The target is a HEAT repeat domain-containing protein from Streptomyces.

Target sequence: MLTGLAELDEWGVPAPESLGGRVRAAVLAELPLLMGCLTDPDPFVRQAAIRLACVGTRPADPAVVRTLADLHESDPSALTRADALTALSLLDPDPATVRDREATALDDRDREVRLAAALSGLDRAEPPYPAALMAVVATARTSS

Starting nanobody (VHH), numbered sequentially along the chain: EVQLVESGGGLVQAGGSLRLSCVASGITLDDSVMAWYRQPPGNERDWVATIYGDDTYYADSVKGRFTVSRDNAKNTLYLQMNSLEPEDTATYYCWDSDNDIWGQGTLVTVSS

Backbone model:
Amino acid sequence: MLTGLAELDEWGVPAPESLGGRVRAAVLAELPLLMGCLTDPDPFVRQAAIRLACVGTRPADPAVVRTLADLHESDPSALTRADALTALSLLDPDPATVRDREATALDDRDREVRLAAALSGLDRAEPPYPAALMAVVATARTSS
Amino acid sequence: EVQLVESGGGLVQAGGSLRLSCVASGITLDDSVMAWYRQPPGNERDWVATIYGDDTYYADSVKGRFTVSRDNAKNTLYLQMNSLEPEDTATYYCWDSDNDIWGQGTLVTVSS
């Protein structure tokens, strides 16, 4: 939550003159390059590109959403799959698809993916939190 | 087949105005990110302006002089260029993020 740092609209888009707004403009200026970085062979490059997409392409760019969905479903790196899931929860405009993806990911074999799903669900929930989400958070803190 | 075709370029004196158009075919324009880039003679392609939904973004060198807009009924992206300077001389390209395609470019020459 960035309420004290910059003014944001309902999609989390920062004001144009703010630091966040200048970062967003820089990302949009290089969007063709960013799209290539999402599929770079180096997982650190892919993970950095995912984070930049969250800053620069809110609300959803359809091409970015499709690429992130592919990364979440099939990337060999659990961290990349988890990062993509988190980004999709922020960027994908279809709330039913977001909820279904998160629900499936709560049972993922990889701890990073389960935790990302639980945290994304909790970010939208209000107390009292659903017991299923809290159970995943507790379980994700233990080894597989 | 999806295509973008730019038009509206030409020779104009410094201080003048031009309106570039980018017509899409084979696709219906929507809220995808679309942008204008330019390549000055002998130089690399530079970002000019982006439209993203109802929001617009501009390179510092063109702020206040250029306006990007979109007319989805005409499947057309526009770039209104005012107060043109010789440094604006370039081939201007439009880009659509959803299909990752570029137009062929339209040449703008701004003379002193």

All structures and mutation effects here are computed, not measured in the lab.

## Step 1: S32N and D55N

The binder's Ser32, in CDR1, only grazes target Pro62, and its Asp55, in CDR2, has no lasting contact. Per the predictions, changing both to asparagine appears to compromise binding. No reliable pose emerges, and the sparse original contacts do not explain the loss. The starting sequence remains the working design.

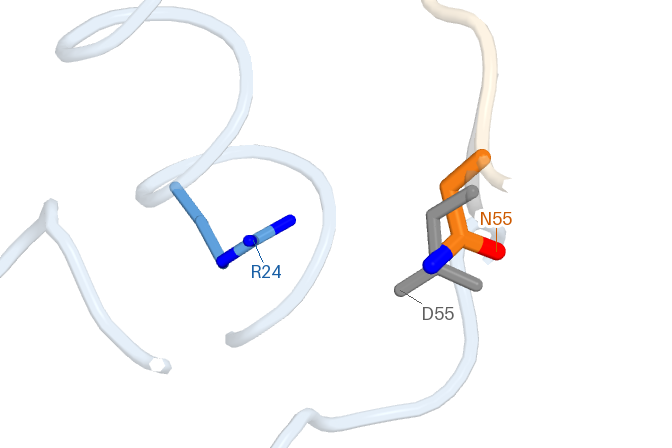
D55N near target Arg24, with the old side chain gray, the new one orange and the target blue. Dashes in these pictures mark polar contacts in a single prediction; a bond that most other predictions lack is treated as absent in the text.

## Step 2: V33I and D55S

Val33, in CDR1, rests against target Leu31 and Asp61, while binder Asp55 has no steady partner. The model suggests that V33I with D55S leaves affinity lower than before. The variant cannot be placed with confidence, so the pair is dropped without either mutation being singled out.

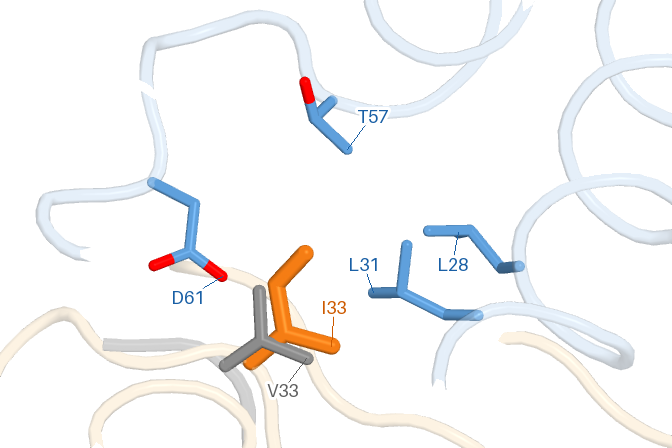
V33I among target Leu28, Leu31, Thr57 and Asp61.

## Step 3: S32A and T50N

Both binder positions make only glancing contact, Ser32 with target Pro62 and Thr50, in CDR2, with target Leu28. The binder bearing S32A and T50N is predicted to stick less well than the working design. There is no dependable pose to show why, and neither mutation is kept.

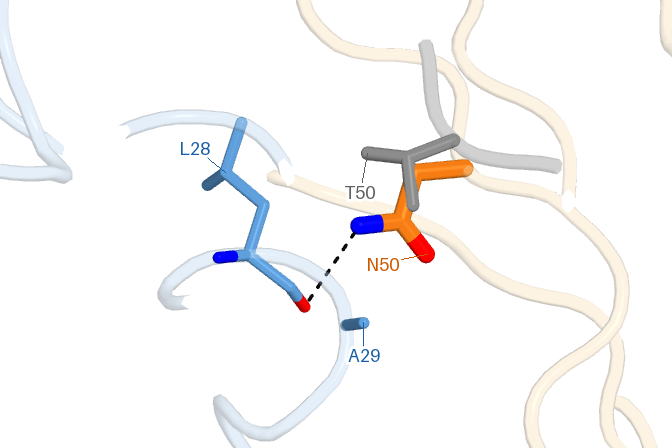
T50N beside target Leu28 and Ala29.

## Step 4: D55I and D98Q

Binder Asp55 makes no stable contact, whereas Asp98, in CDR3, holds target Arg66 through a salt bridge and a backbone hydrogen bond. As a result of D55I and D98Q, predicted affinity is essentially neither gained nor lost. Ile55 brushes target Val13, and Gln98 keeps only the backbone bond. The salt bridge may therefore be dispensable, unless Ile55 offsets its loss. The working design stays as it is.

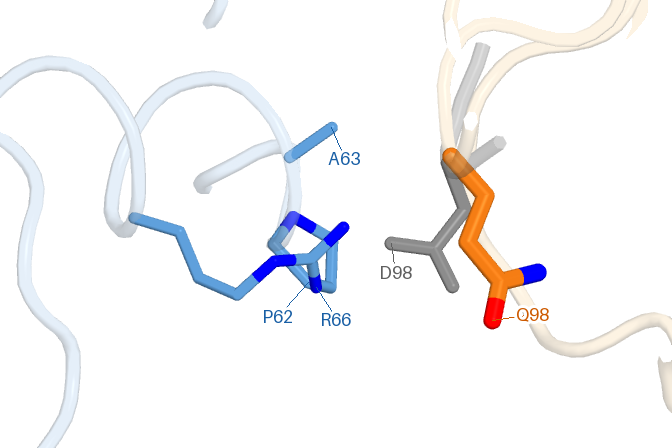
D98Q with target Pro62, Ala63 and Arg66.

## Step 5: V33T

This mutation swaps a methyl for a hydroxyl where binder Val33 meets target Leu31 and Asp61. In the computation, V33T appears to weaken binding, and it is set aside. No trustworthy pose results. Since threonine nearly matches valine in shape, the likely cost is reduced nonpolar contact with the target leucine.

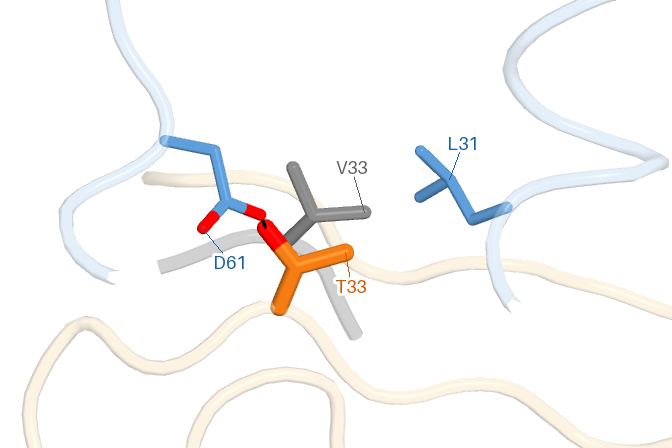
V33T next to target Leu31 and Asp61.

## Step 6: Y57L

Tyr57, in CDR2, hydrogen-bonds to target Arg24 and lies against the target's helical Ala25 and Leu28. The model suggests that Y57L leaves affinity higher than before, and it enters the working design.

Leu57 keeps both nonpolar contacts but gives up the hydrogen bond, and binder Asp55 now forms a salt bridge with target Arg24. Binder Tyr52 loses contact with that arginine, as does binder Val33 with target Leu31. Leucine probably covers the hydrophobic patch adequately while leaving the arginine free for a charged partner.

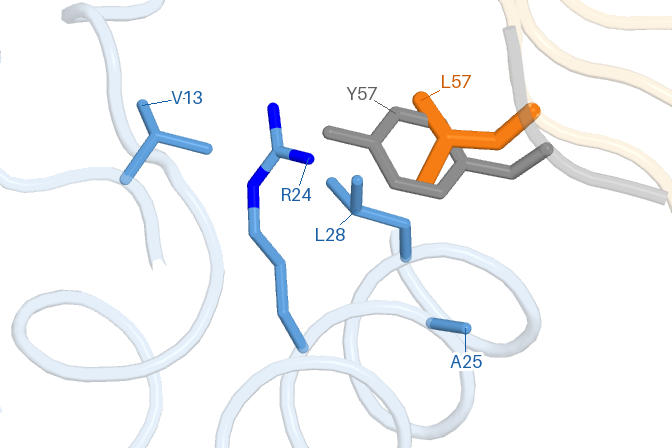
Y57L with target Val13, Arg24, Ala25 and Leu28.

## Step 7: L57F and D98N

Binder Leu57 covers target Ala25 and Leu28, and binder Asp98 pairs with target Arg66. The variant bearing L57F and D98N is expected to hold the target less well than the working design, and is not kept.

Phe57 touches only Leu28, while Asn98 keeps the backbone bond and trades the salt bridge for a hydrogen bond. Binder Val33 shifts from target Asp61 to Leu31, and binder Trp95 loses target Met35. A rigid ring may suit this helix less well than leucine, though D98N could share the blame.

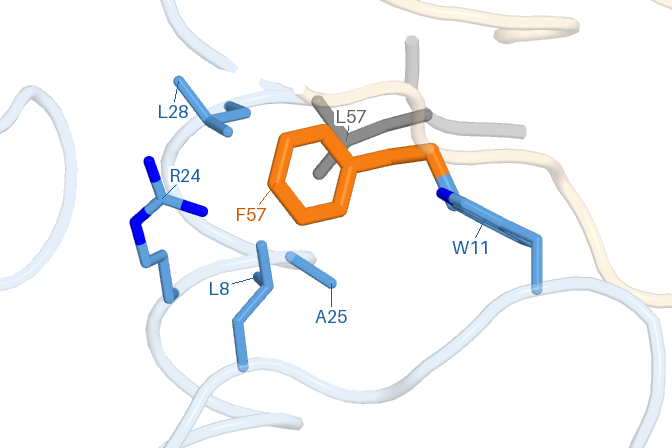
L57F with target Trp11, Arg24, Ala25 and Leu28.

## Step 8: S97Y

Ser97, in CDR3, hydrogen-bonds to Asp61 in a target loop. With S97Y, much of the predicted affinity is lost, so serine stays. The model finds no convincing pose. Tyrosine also has a hydroxyl, but its ring probably carries that group too far out and crowds the site.

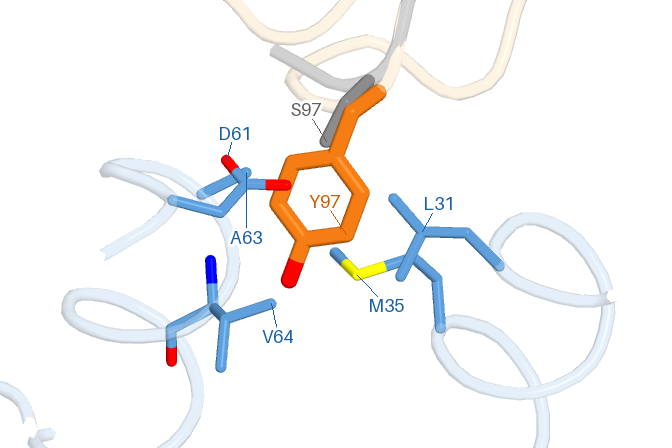
S97Y laid onto the earlier design's pose, near target Leu31, Met35 and Asp61.

## Step 9: Y52D and D98N

Tyr52, in CDR2, lies against target Leu28 and the loop from Thr57 to Asp61, hydrogen-bonding to the backbone of Thr57, Arg58, Pro59 and Asp61. Binder Asp98 pairs with target Arg66. Per the model, Y52D with D98N appears to compromise binding severely, and both are discarded.

No reliable pose remains. Aspartate plausibly lacks the reach and surface to engage the loop, and it brings negative charge near target Asp61, but its effect is not separated from that of D98N.

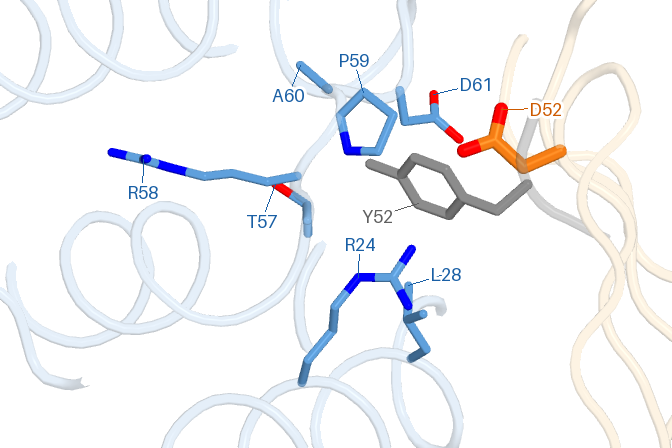
Y52D with target Arg24, Leu28 and Thr57 through Asp61.

## Step 10: Y52N and W95F

Binder Tyr52 grips the same target loop, and Trp95, in CDR3, covers target Leu31, Pro32 and Met35. The model suggests that Y52N with W95F leaves affinity about where it was.

The pose, however, is different. Asn52 contacts target Glu10 and Trp11 and bonds to the Glu10 backbone, while binder Phe95 meets target Pro95 and Ala96. The tie therefore says little about whether the original site tolerates these smaller residues. The working design is unchanged.

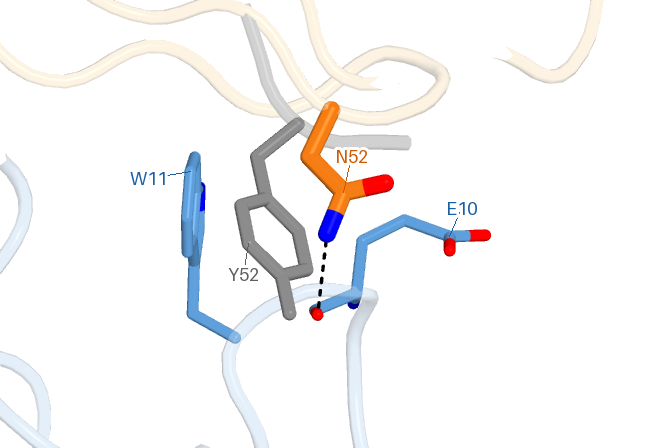
Y52N near target Glu10 and Trp11, with the old binder laid onto the new pose.

## Step 11: L57D and S97K

Binder Leu57 sits on target Ala25 and Leu28, and binder Ser97 bonds to target Asp61. The design bearing L57D and S97K is predicted to stick far less well than the working design, and is dropped. It has no well-defined pose. Aspartate on a nonpolar patch or a long lysine in serine's place could each be responsible.

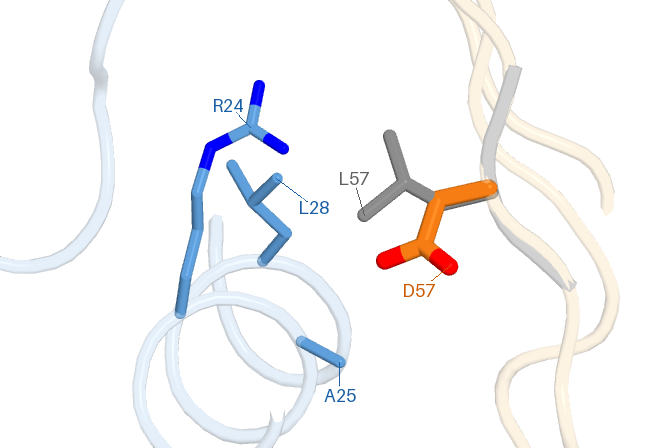
L57D laid onto the earlier design's pose, beside target Arg24, Ala25 and Leu28.

## Step 12: V33N

In the working design, Val33 leans on target Asp61. As a result of V33N, computed affinity falls sharply, and the mutation is rejected. The binder cannot be confidently placed. As with threonine, a short polar side chain probably sacrifices nonpolar surface without reaching a compensating hydrogen-bond partner.

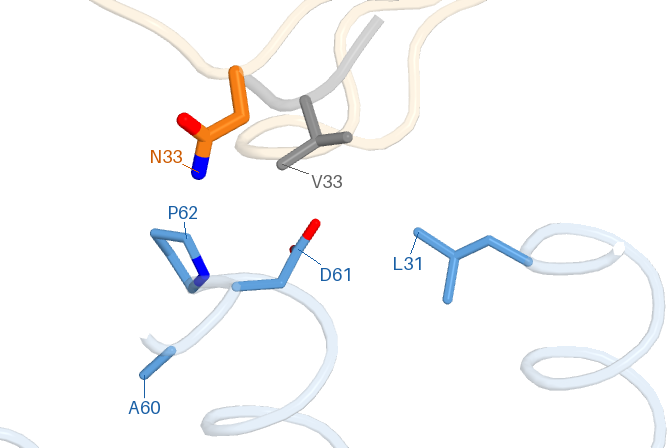
V33N among target Leu31, Ala60, Asp61 and Pro62.

## Step 13: S97K

Binder Ser97, the hydrogen-bond partner of target Asp61, now changes alone. Per the calculation, S97K appears to damage binding badly, and it is not kept. No credible pose forms, despite the prospect of a salt bridge. Together with S97Y, this suggests a site too tight for large side chains. S97K could also account for step 11 by itself, leaving the effect of L57D unknown.

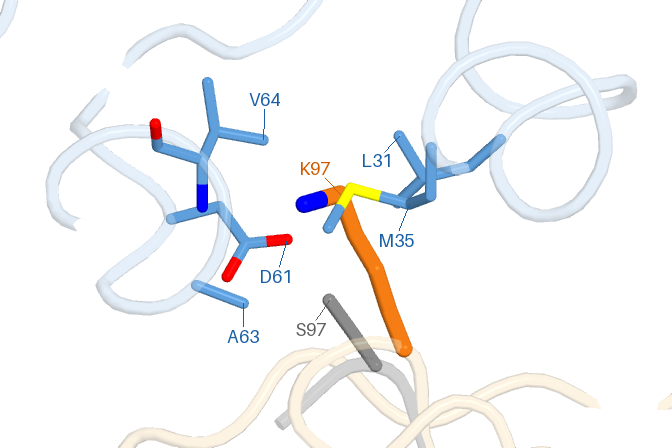
S97K laid onto the earlier design's pose, near target Met35, Asp61 and Val64.

## Step 14: V33N and W95T

Binder Val33 touches target Asp61, and binder Trp95 spans target Leu31, Pro32 and Met35. The model suggests that V33N with W95T leaves affinity far lower than before, so neither is retained. The pose is uncertain. Threonine would likely cover little of this hydrophobic surface, but V33N alone is already very costly.

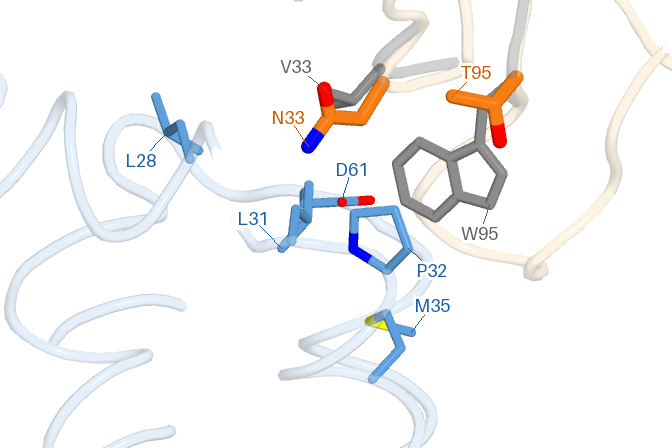
W95T and V33N laid onto the earlier design's pose, with target Leu31, Pro32, Met35 and Asp61.

## Step 15: D98S and D100N

In CDR3, Asp98 makes its salt bridge and backbone bond to target Arg66, while Asp100 has no consistent contact. The binder bearing D98S and D100N is predicted to stick better than the working design, and replaces it.

Ser98 hydrogen-bonds to target Arg66, and Asn100 settles against target Met35. A neutral amide probably sits beside methionine more easily than a carboxylate does, and the salt bridge again looks dispensable. The gain belongs to the pair.

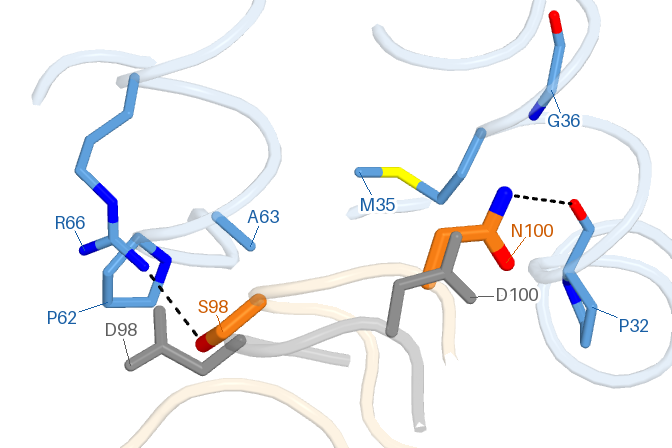
D98S and D100N with target Pro32, Met35, Ala63 and Arg66.

## Step 16: S32Y and V33Y

In the updated working design, Ser32 hydrogen-bonds to target Asp61 and the backbone of target Ala63. Binder Val33 contacts target Leu31 and Asp61, bonding to the latter through its own backbone. As a result of S32Y and V33Y, predicted affinity is gained, and both are kept.

Tyr32 lies on target Pro62 and Ala63. Tyr33 contacts target Leu28, Leu31, Pro59 and Asp61 and hydrogen-bonds to the target backbone at Arg58 and Pro59. Binder Tyr52 releases target Leu28 and Thr57 and bonds to the Ala60 backbone, while the backbone of binder Ser98 gains a bond to target Arg66. Unlike threonine or asparagine, Tyr33 seems able both to cover the leucines and to reach the loop with its polar tip, though neither tyrosine is tested alone.

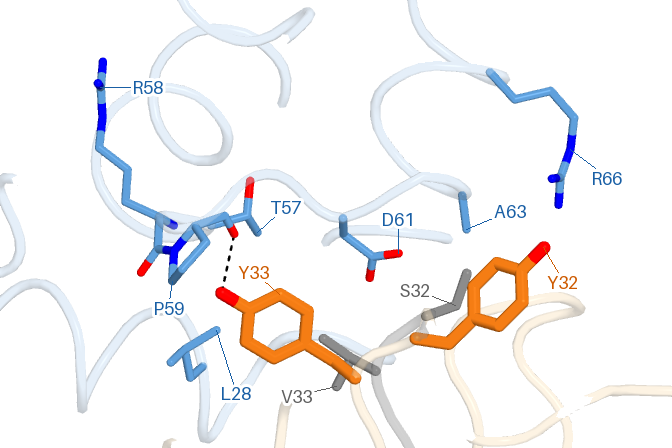
V33Y and S32Y with target Leu28, Arg58, Pro59, Asp61 and Ala63.

## The resulting design

The best design carries S32Y, V33Y, Y57L, D98S and D100N. It is predicted to bind far better than the start, with moderate confidence in the modelled interface.

Final sequence: EVQLVESGGGLVQAGGSLRLSCVASGITLDDYYMAWYRQPPGNERDWVATIYGDDTLYADSVKGRFTVSRDNAKNTLYLQMNSLEPEDTATYYCWDSSNNIWGQGTLVTVSS

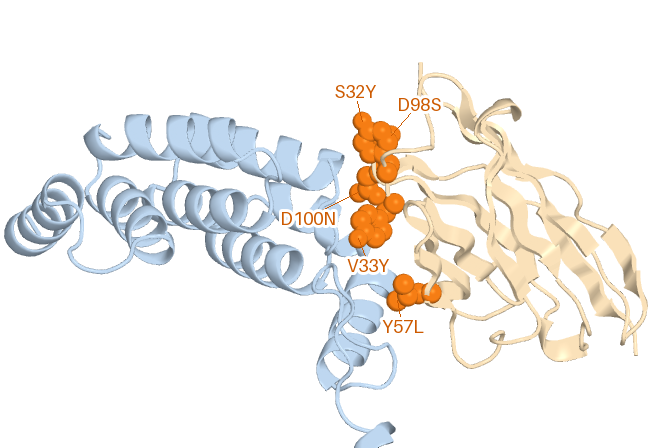
The whole final complex, with the target pale blue, the binder pale orange and side chains that differ from the start as orange spheres.

## What this target wants

On the target's helical surface, the predictions favor hydrophobic cover: binder Leu57 on Ala25 and Leu28, binder Trp95 on Leu31 and Pro32, and framework Tyr37, Trp47 and Trp102 around Ala29 and Pro32. Along the target stretch from Arg58 to Ala63, they favor tyrosines at binder positions 32, 33 and 52, with the latter two hydrogen-bonding to the target backbone.

The preferred polar residues are Asp55 opposite target Arg24, a small Ser97 for target Asp61, and neutral Ser98 and Asn100 beside target Arg66 and Met35. The predictions argue most clearly against large side chains at binder position 97 and short polar ones at 33. Less firmly, because the evidence comes from paired mutations, they disfavor aspartate at 52 and phenylalanine at 57.